Designing a minibinder against an HTH hxlR-type domain-containing protein

Target sequence: MAPEQQHPEHDVFAAFCPSRNVFAELADKWSLLLLLSLHKLGEQRFSELQRSVVGVSRKMLTQTLRELERNGLVRRTVQPETPPRVIYGLLPLGHSLAERVAPVAEWVEDHSGSVLEARAEFDRTRCPSSGC

Starting binder sequence: SLKKRRKAMYERQLAELRQRRREVRAYHAEVAGLVSPAEVQETDDSFADQEALIMTAILDVEDAPDD

Here is the predicted structure of the unmutated complex.
Amino acid sequence: MAPEQQHPEHDVFAAFCPSRNVFAELADKWSLLLLLSLHKLGEQRFSELQRSVVGVSRKMLTQTLRELERNGLVRRTVQPETPPRVIYGLLPLGHSLAERVAPVAEWVEDHSGSVLEARAEFDRTRCPSSGC
Amino acid sequence: SLKKRRKAMYERQLAELRQRRREVRAYHAEVAGLVSPAEVQETDDSFADQEALIMTAILDVEDAPDD
Repeated sequence: MAPEQQHPEHDVFAAFCPSRNVFAELADKWSLLLLLSLHKLGEQRFSELQRSVVGVSRKMLTQTLRELERNGLVRRTVQPETPPRVIYGLLPLGHSLAERVAPVAEWVEDHSGSVLEARAEFDRTRCPSSGC
Repeated sequence: SLKKRRKAMYERQLAELRQRRREVRAYHAEVAGLVSPAEVQETDDSFADQEALIMTAILDVEDAPDD
């Protein structure tokens, strides 16, 4: 980056900025969960990732892993067994991002009770009719 | 077009693999108790790896430049 000049491609708040597009792609929940899983547990097979990230479909997992690979965050290794074994792991850039995402995940784990209490209070006071 | 033919080829391969997977699952159900749960899981994991390879290839074709 050139810190002395604003480059439109490096400003996530600028409309039509490529960095904004990359930001949106990487802020996807499946992307973040996969990065965290691979960071915490290391290399995993496709099926192990699907079990680690409960609720992800095979289609979504494939799409998301391909995008992470395309963005230089994940390496896919096909081992030449019969049938072949497919292994996914983080590249250094992927580890770098996961390190920054992990504190956010920790915050959620620590404060989700408070968030849910606030939500319940909001719903109780703003939805007085039955069925809220 | 060439792109359409490549995608159709991979889609056929995926369908064939899924059919094979269903046949193996039926066999494992038929011989339940004679095959360990670990062996059943490894077989399922192997099919998942193979499906993922083909599904990734389909996405590669979809994103390739038009021919």

The structures and effects on binding described here are a prediction model's estimates, presumably reasonable, and none has been measured.

Step 1. The binder changes from Q to L at position 41, and predicted affinity holds steady. Q41, on the binder's second helix, only grazes the target's R51, and L41 does the same. So peripheral a position seems to care little whether its side chain is polar or hydrophobic. The parent sequence keeps Q41.

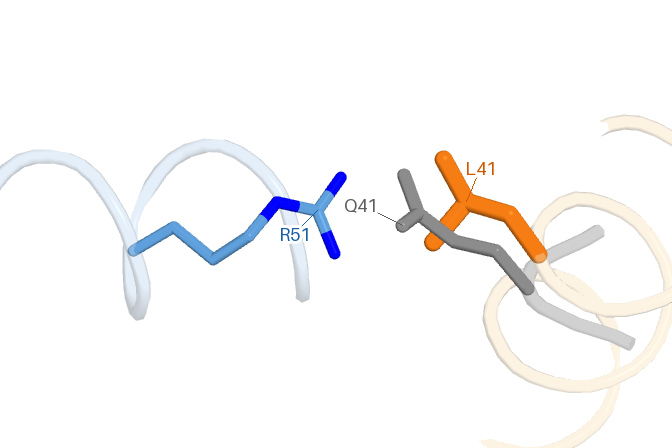
Q to L at position 41 beside the target's R51, with the old side chain in gray, the new one in orange and target residues in blue. In every panel, a dashed line is a polar contact in that particular model; the text goes by what most predictions agree on, which may be fewer bonds.

Step 2. Four changes come together: R to H at position 21, D to W at 45, E to L at 51 and L to H at 59. Predicted affinity falls sharply, and the binder has no reliable placement. In the parent, D45 hydrogen-bonds to target S47 and forms a salt bridge with R51, E51 pairs with R58, and L59 lies against T62, Q63 and R66. Moving the first helix's R21 away from a positive charge might ease repulsion from target R58, but losing the acids and the leucine probably outweighs that. The set is dropped, with no single change identifiable as the cause.

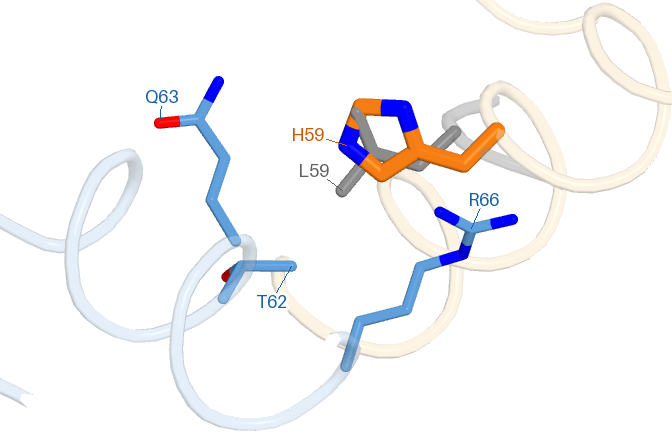
L to H at position 59, overlaid on the parent's pose, with target T62, Q63 and R66.

Step 3. A to R at position 52 is predicted to destabilize the complex severely. A52 rests against the target's F46, whereas the variant finds no dependable binding mode. A long, charged side chain is presumably hard to accommodate beside this aromatic ring, on a surface already rich in arginine. A52 stays.

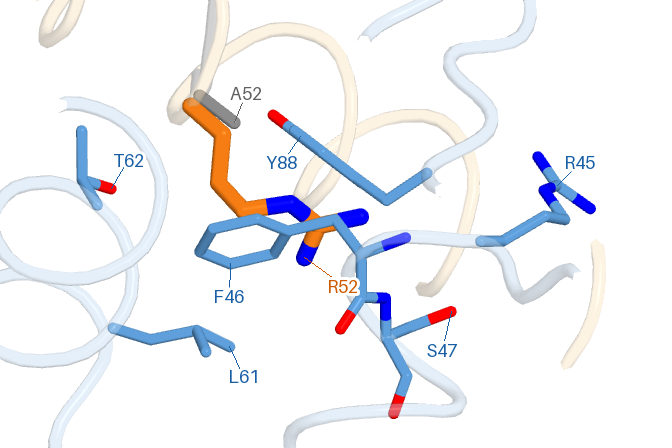
A to R at position 52, overlaid on the parent's pose, among target R45, F46, S47, L61, T62 and Y88.

Step 4. With L to A at position 59, predicted affinity decreases. L59 covers target T62, Q63 and R66, and its backbone hydrogen-bonds to R66. Alanine retains only the packing against R66, and the distant salt bridge from binder E42 to target R85 also disappears. A methyl group seems too small to cover this stretch of target helix, and the parent keeps L59.

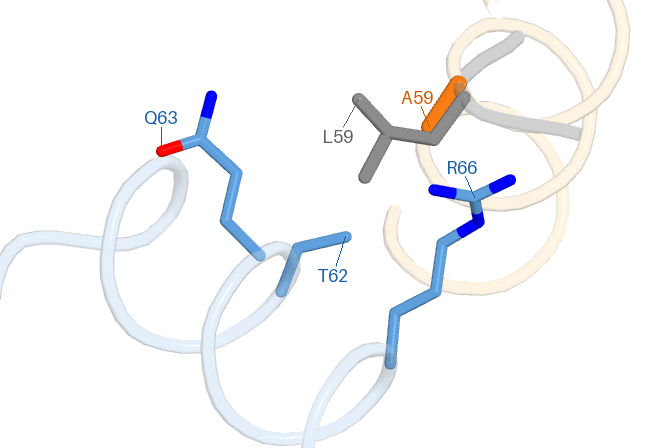
L to A at position 59, with target T62, Q63 and R66.

Step 5. For A to F at position 52, the predicted effect is strongly negative. Alanine's contact with target F46 gives way to an uncertain placement of the whole binder. Phenylalanine is uncharged yet fares as poorly as arginine, which suggests that space is limited here. The change is discarded.

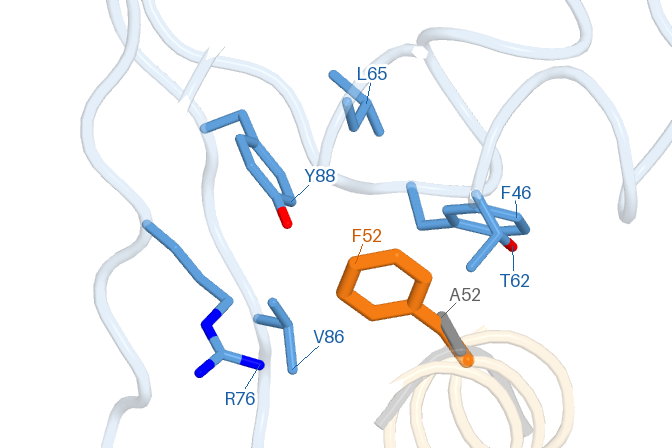
A to F at position 52, with target F46, T62, L65, R76, V86 and Y88.

Step 6. E to N at position 42, A to H at 52, L to N at 53 and L to K at 59 are together expected to hurt badly. No convincing complex emerges. In the parent, E42 bridges to target R45 and R85, and L53 sits on the nonpolar patch of V78, P84 and V86. The set removes that acid, makes both leucines polar and puts another ring at position 52. Any of these could contribute, and none is kept.

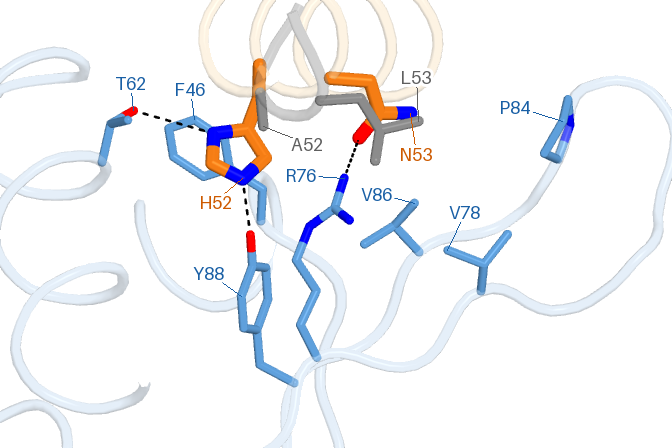
A to H at position 52 and L to N at 53, with target F46, T62, R76, V78, P84, V86 and Y88.

Step 7. Predicted affinity falls steeply with D to M at position 60. D60 forms a salt bridge with the target's R66, which neutral methionine cannot replace, and the binder's position becomes uncertain. This charge pair may anchor the far end of the second helix, so the change leaves an important role unfilled. D60 remains.

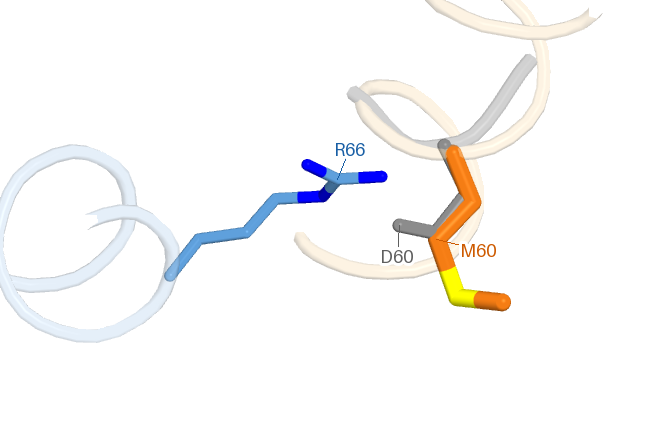
D to M at position 60, with target R66.

Step 8. A to G at position 52 leaves predicted affinity essentially unchanged. Without the methyl group, packing on target F46 fades to a slight touch of F46 and T62. The site apparently tolerates a gap much better than a large side chain, and alanine's own contribution looks modest. The parent retains A52.

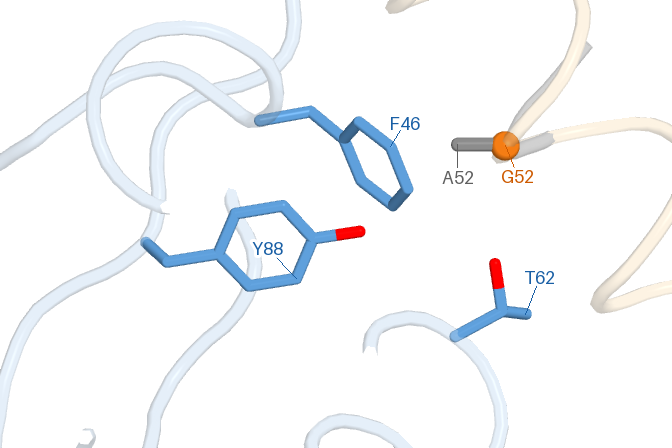
A to G at position 52, with target F46, T62 and Y88.

Step 9. D to E at position 60 is predicted to destabilize the complex. The charge is the same, but the longer glutamate only brushes target R66 instead of forming a salt bridge, and binder E42 loses its link to target R85. The penalty is milder than with methionine, suggesting that charge helps and that aspartate's reach matters too. D60 is kept.

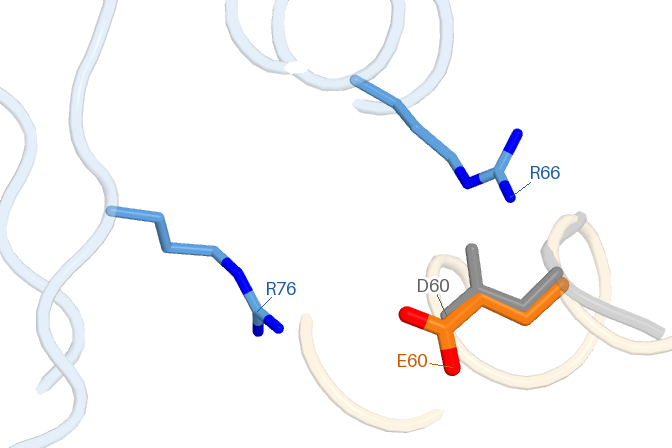
D to E at position 60, with target R66 and R76.

Step 10. The changes are D to Q at position 45, S to V at 46, M to E at 55 and D to E at 60, and predicted affinity decreases greatly. The binder has no settled pose. D45 loses the charge that pairs with target R51, and M55, which lies against target K59 and T62, becomes an acid. S46 has little contact to lose. E60 alone does less damage, so the other changes probably add to it. The parent is unaltered.

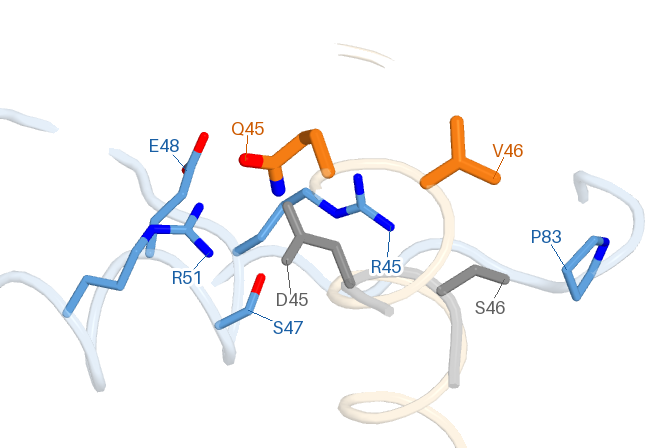
D to Q at position 45 and S to V at 46, overlaid on the parent's pose, with target R45, S47, E48, R51 and P83.

Step 11. Combining D to S at position 49, Q to N at 50, L to K at 59 and D to S at 60 has a large negative predicted effect, with no trustworthy docking. In the parent, D49 pairs with target R45 and hydrogen-bonds to the backbone of V86, while Q50 rests on P83 and P84. Removing acids and adding a lysine plausibly works against this basic surface, although the individual effects cannot be separated. The set is abandoned.

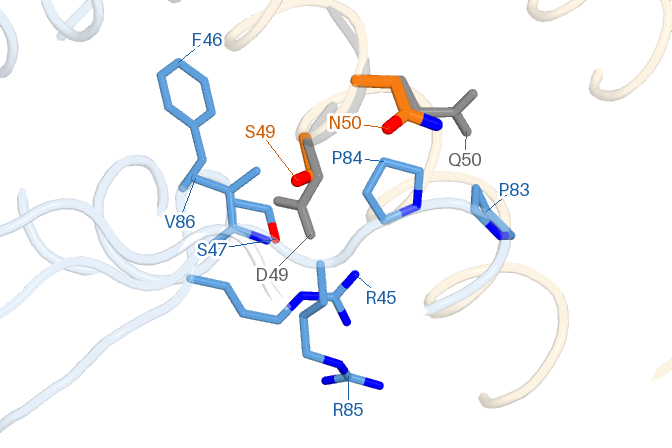
D to S at position 49 and Q to N at 50, overlaid on the parent's pose, with target R45, F46, S47, P83, P84, R85 and V86.

Step 12. S to D at position 46 makes no real difference to predicted affinity. Serine skims target R45 and P83, while aspartate forms a salt bridge with R45 and packs against P83. The extra contacts do not explain the flat result, though R45 may have little more to offer when it already pairs with binder E42 and D49. S46 stays.

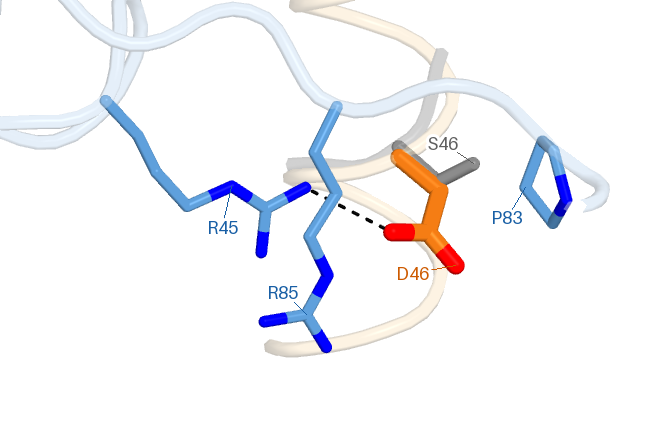
S to D at position 46, with target R45, P83 and R85.

Step 13. D to K at position 60 is expected to hurt severely. It replaces the salt bridge to target R66 with a like charge, and the model can no longer place the binder with assurance. Repulsion may contribute, but neutral methionine also fares very poorly, so losing the acid could be explanation enough. The parent keeps D60.

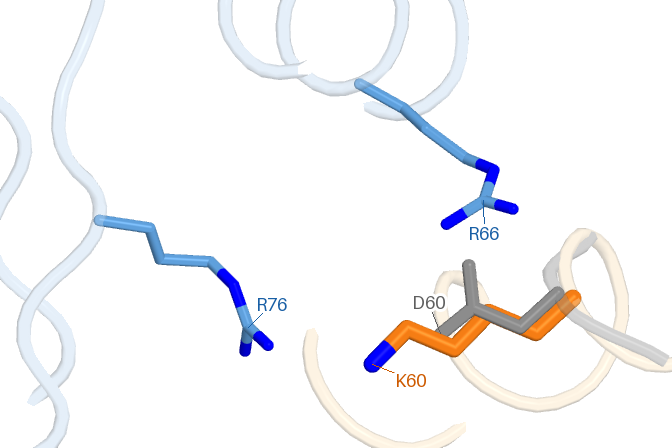
D to K at position 60, with target R66 and R76.

Step 14. With A to D at position 48, predicted affinity rises. A48 hardly reaches target F46 and S47, whereas D48 forms a salt bridge with R58. Binder D49 also gains packing against target R45, while the E42 bridge to R85 and the L59 contact with T62 are lost. The likely benefit is that a nearly idle position now offsets the charge of R58, which also has binder R21 nearby. This variant becomes the parent sequence.

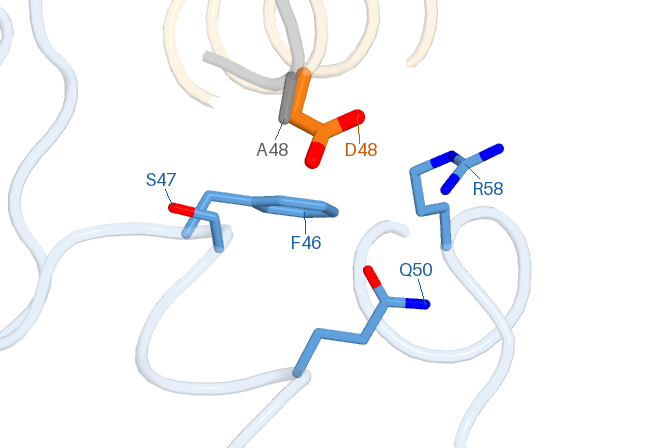
A to D at position 48, with target F46, S47, Q50 and R58.

Step 15. L to R at position 34, T to I at 43, A to V at 52 and M to L at 55 are jointly predicted to stabilize the complex. V52 extends alanine's contact with target F46 to T62 and V86, perhaps filling a space too tight for phenylalanine or arginine. L55 lies against target R58 and T62, where methionine meets K59 and T62. Binder E51 gains packing on R58, and L59 recovers T62. Loop position 34 and helix position 43 make no lasting target contact before or after. Better packing is a plausible explanation, but the credit belongs to the set, and all four changes enter the parent sequence.

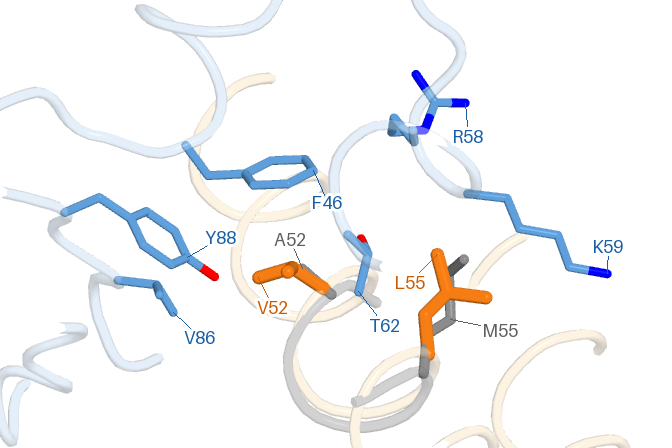
A to V at position 52 and M to L at 55, with target F46, R58, K59, T62, V86 and Y88.

Step 16. Predicted affinity increases with L to F at position 59. The ring keeps leucine's contacts with target T62, Q63 and R66 and also reaches the target's K59. The backbone hydrogen bond to R66, absent in the current parent, returns. Together with the alanine result, this suggests that a broad nonpolar side chain suits the site, where it can lie on the carbon portions of polar residues. F59 is carried forward.

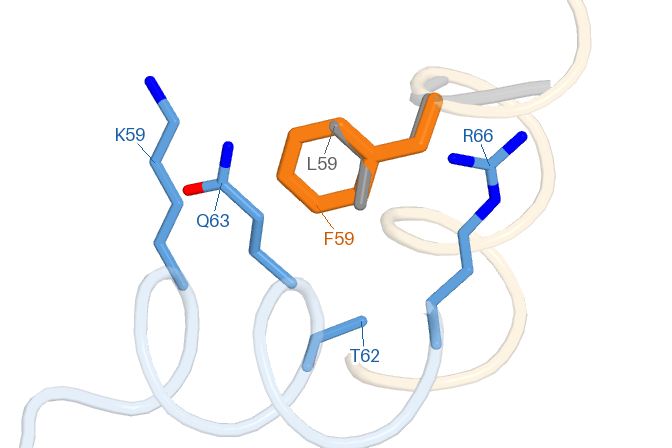
L to F at position 59, with target K59, T62, Q63 and R66.

Step 17. E to T at position 42, D to N at 45, D to R at 48 and T to S at 56 come together, and predicted affinity falls drastically. No credible pose remains. The parent's three acids pair with target R45, R85, R51 and R58, while T56 only grazes T62, R66 and R76. Neutralizing two acids and reversing the third probably spoils the charge match, though no one change can be blamed. The set is not adopted.

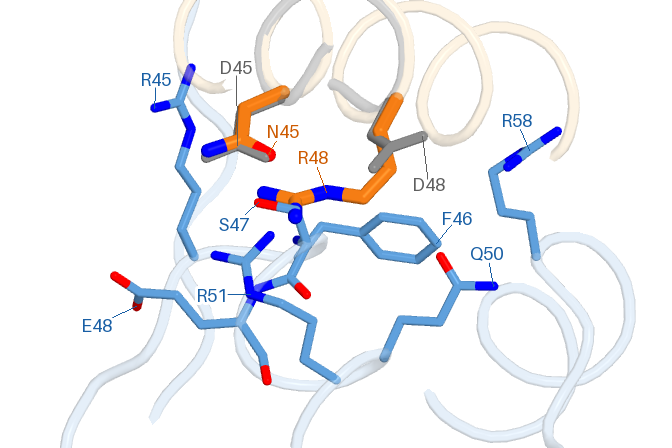
D to R at position 48 and D to N at 45, overlaid on the parent's pose, with target R45, F46, S47, E48, Q50, R51 and R58.

Step 18. For S to E at position 46, the predicted effect is neutral. Glutamate turns serine's faint contact with target P83 into packing, but forms no salt bridge with R45. As with aspartate, an added acid here brings no evident benefit, and S46 remains.

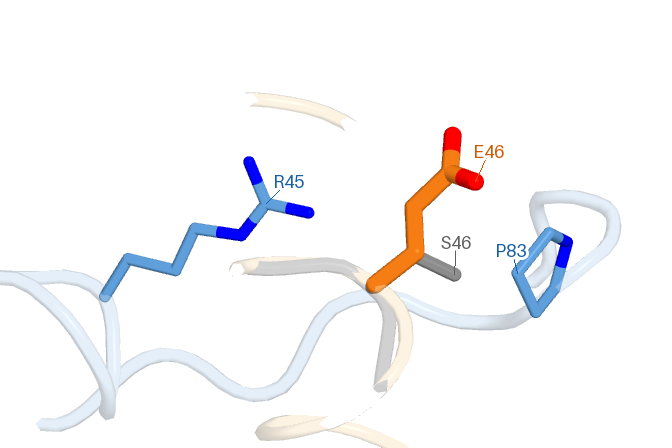
S to E at position 46, with target R45 and P83.

Step 19. F to Y at position 59 is expected to hurt. Tyrosine still packs against target K59, T62, Q63 and R66, and it gains a hydrogen bond to the backbone of K59, but the binder's backbone bond to R66 is lost. Accommodating the hydroxyl may shift the residue or cost more in lost hydration than the new bond repays. The parent keeps F59.

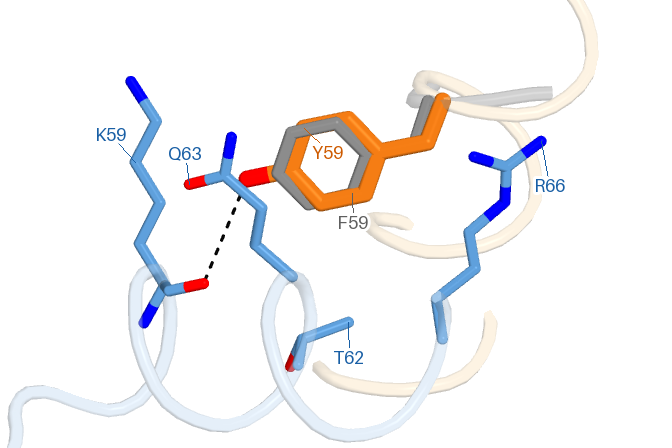
F to Y at position 59, with target K59, T62, Q63 and R66.

The best design is the one from step 16, carrying R34, I43, D48, V52, L55 and F59. Its predicted affinity is far higher than that of the starting binder, and its interface is modelled with confidence.

Final binder sequence: SLKKRRKAMYERQLAELRQRRREVRAYHAEVAGRVSPAEVQEIDDSFDDQEVLILTAIFDVEDAPDD

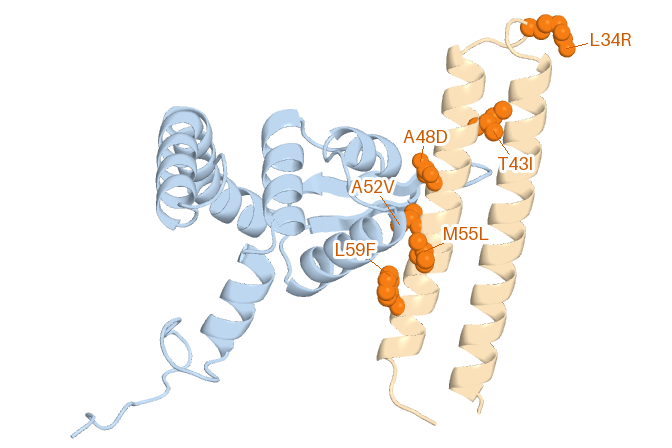
The final complex, with the target in pale blue, the binder in pale orange and side chains that differ from the start as orange spheres.

The predictions favor a helix that lines up acids with the target's arginines. On the binder, E42 and D49 meet target R45, with E42 also reaching R85 and D49 the backbone of V86. D45 meets S47 and R51, D48 and E51 meet R58, and D60 and D63 meet R66. Single changes support aspartate at positions 48 and 60, and at 60 even glutamate falls short. The case for the other acids rests on modelled contacts and, for most, on combined changes.

Between these acids, the predictions favor nonpolar side chains sized to their sites. Position 52 needs a small one against target F46, with valine present in the best design. L53 covers target V78, P84 and V86, and L55 lies on K59 and T62. Position 59 does best with phenylalanine across target K59, T62, Q63 and R66.

The changes to avoid are bulky residues at binder position 52, alanine or tyrosine in place of F59, loss of D60, and sets that strip away several acids or place positive charges opposite the arginines. The changes tried alone at positions 41 and 46 bring no predicted gain, even when they add a salt bridge.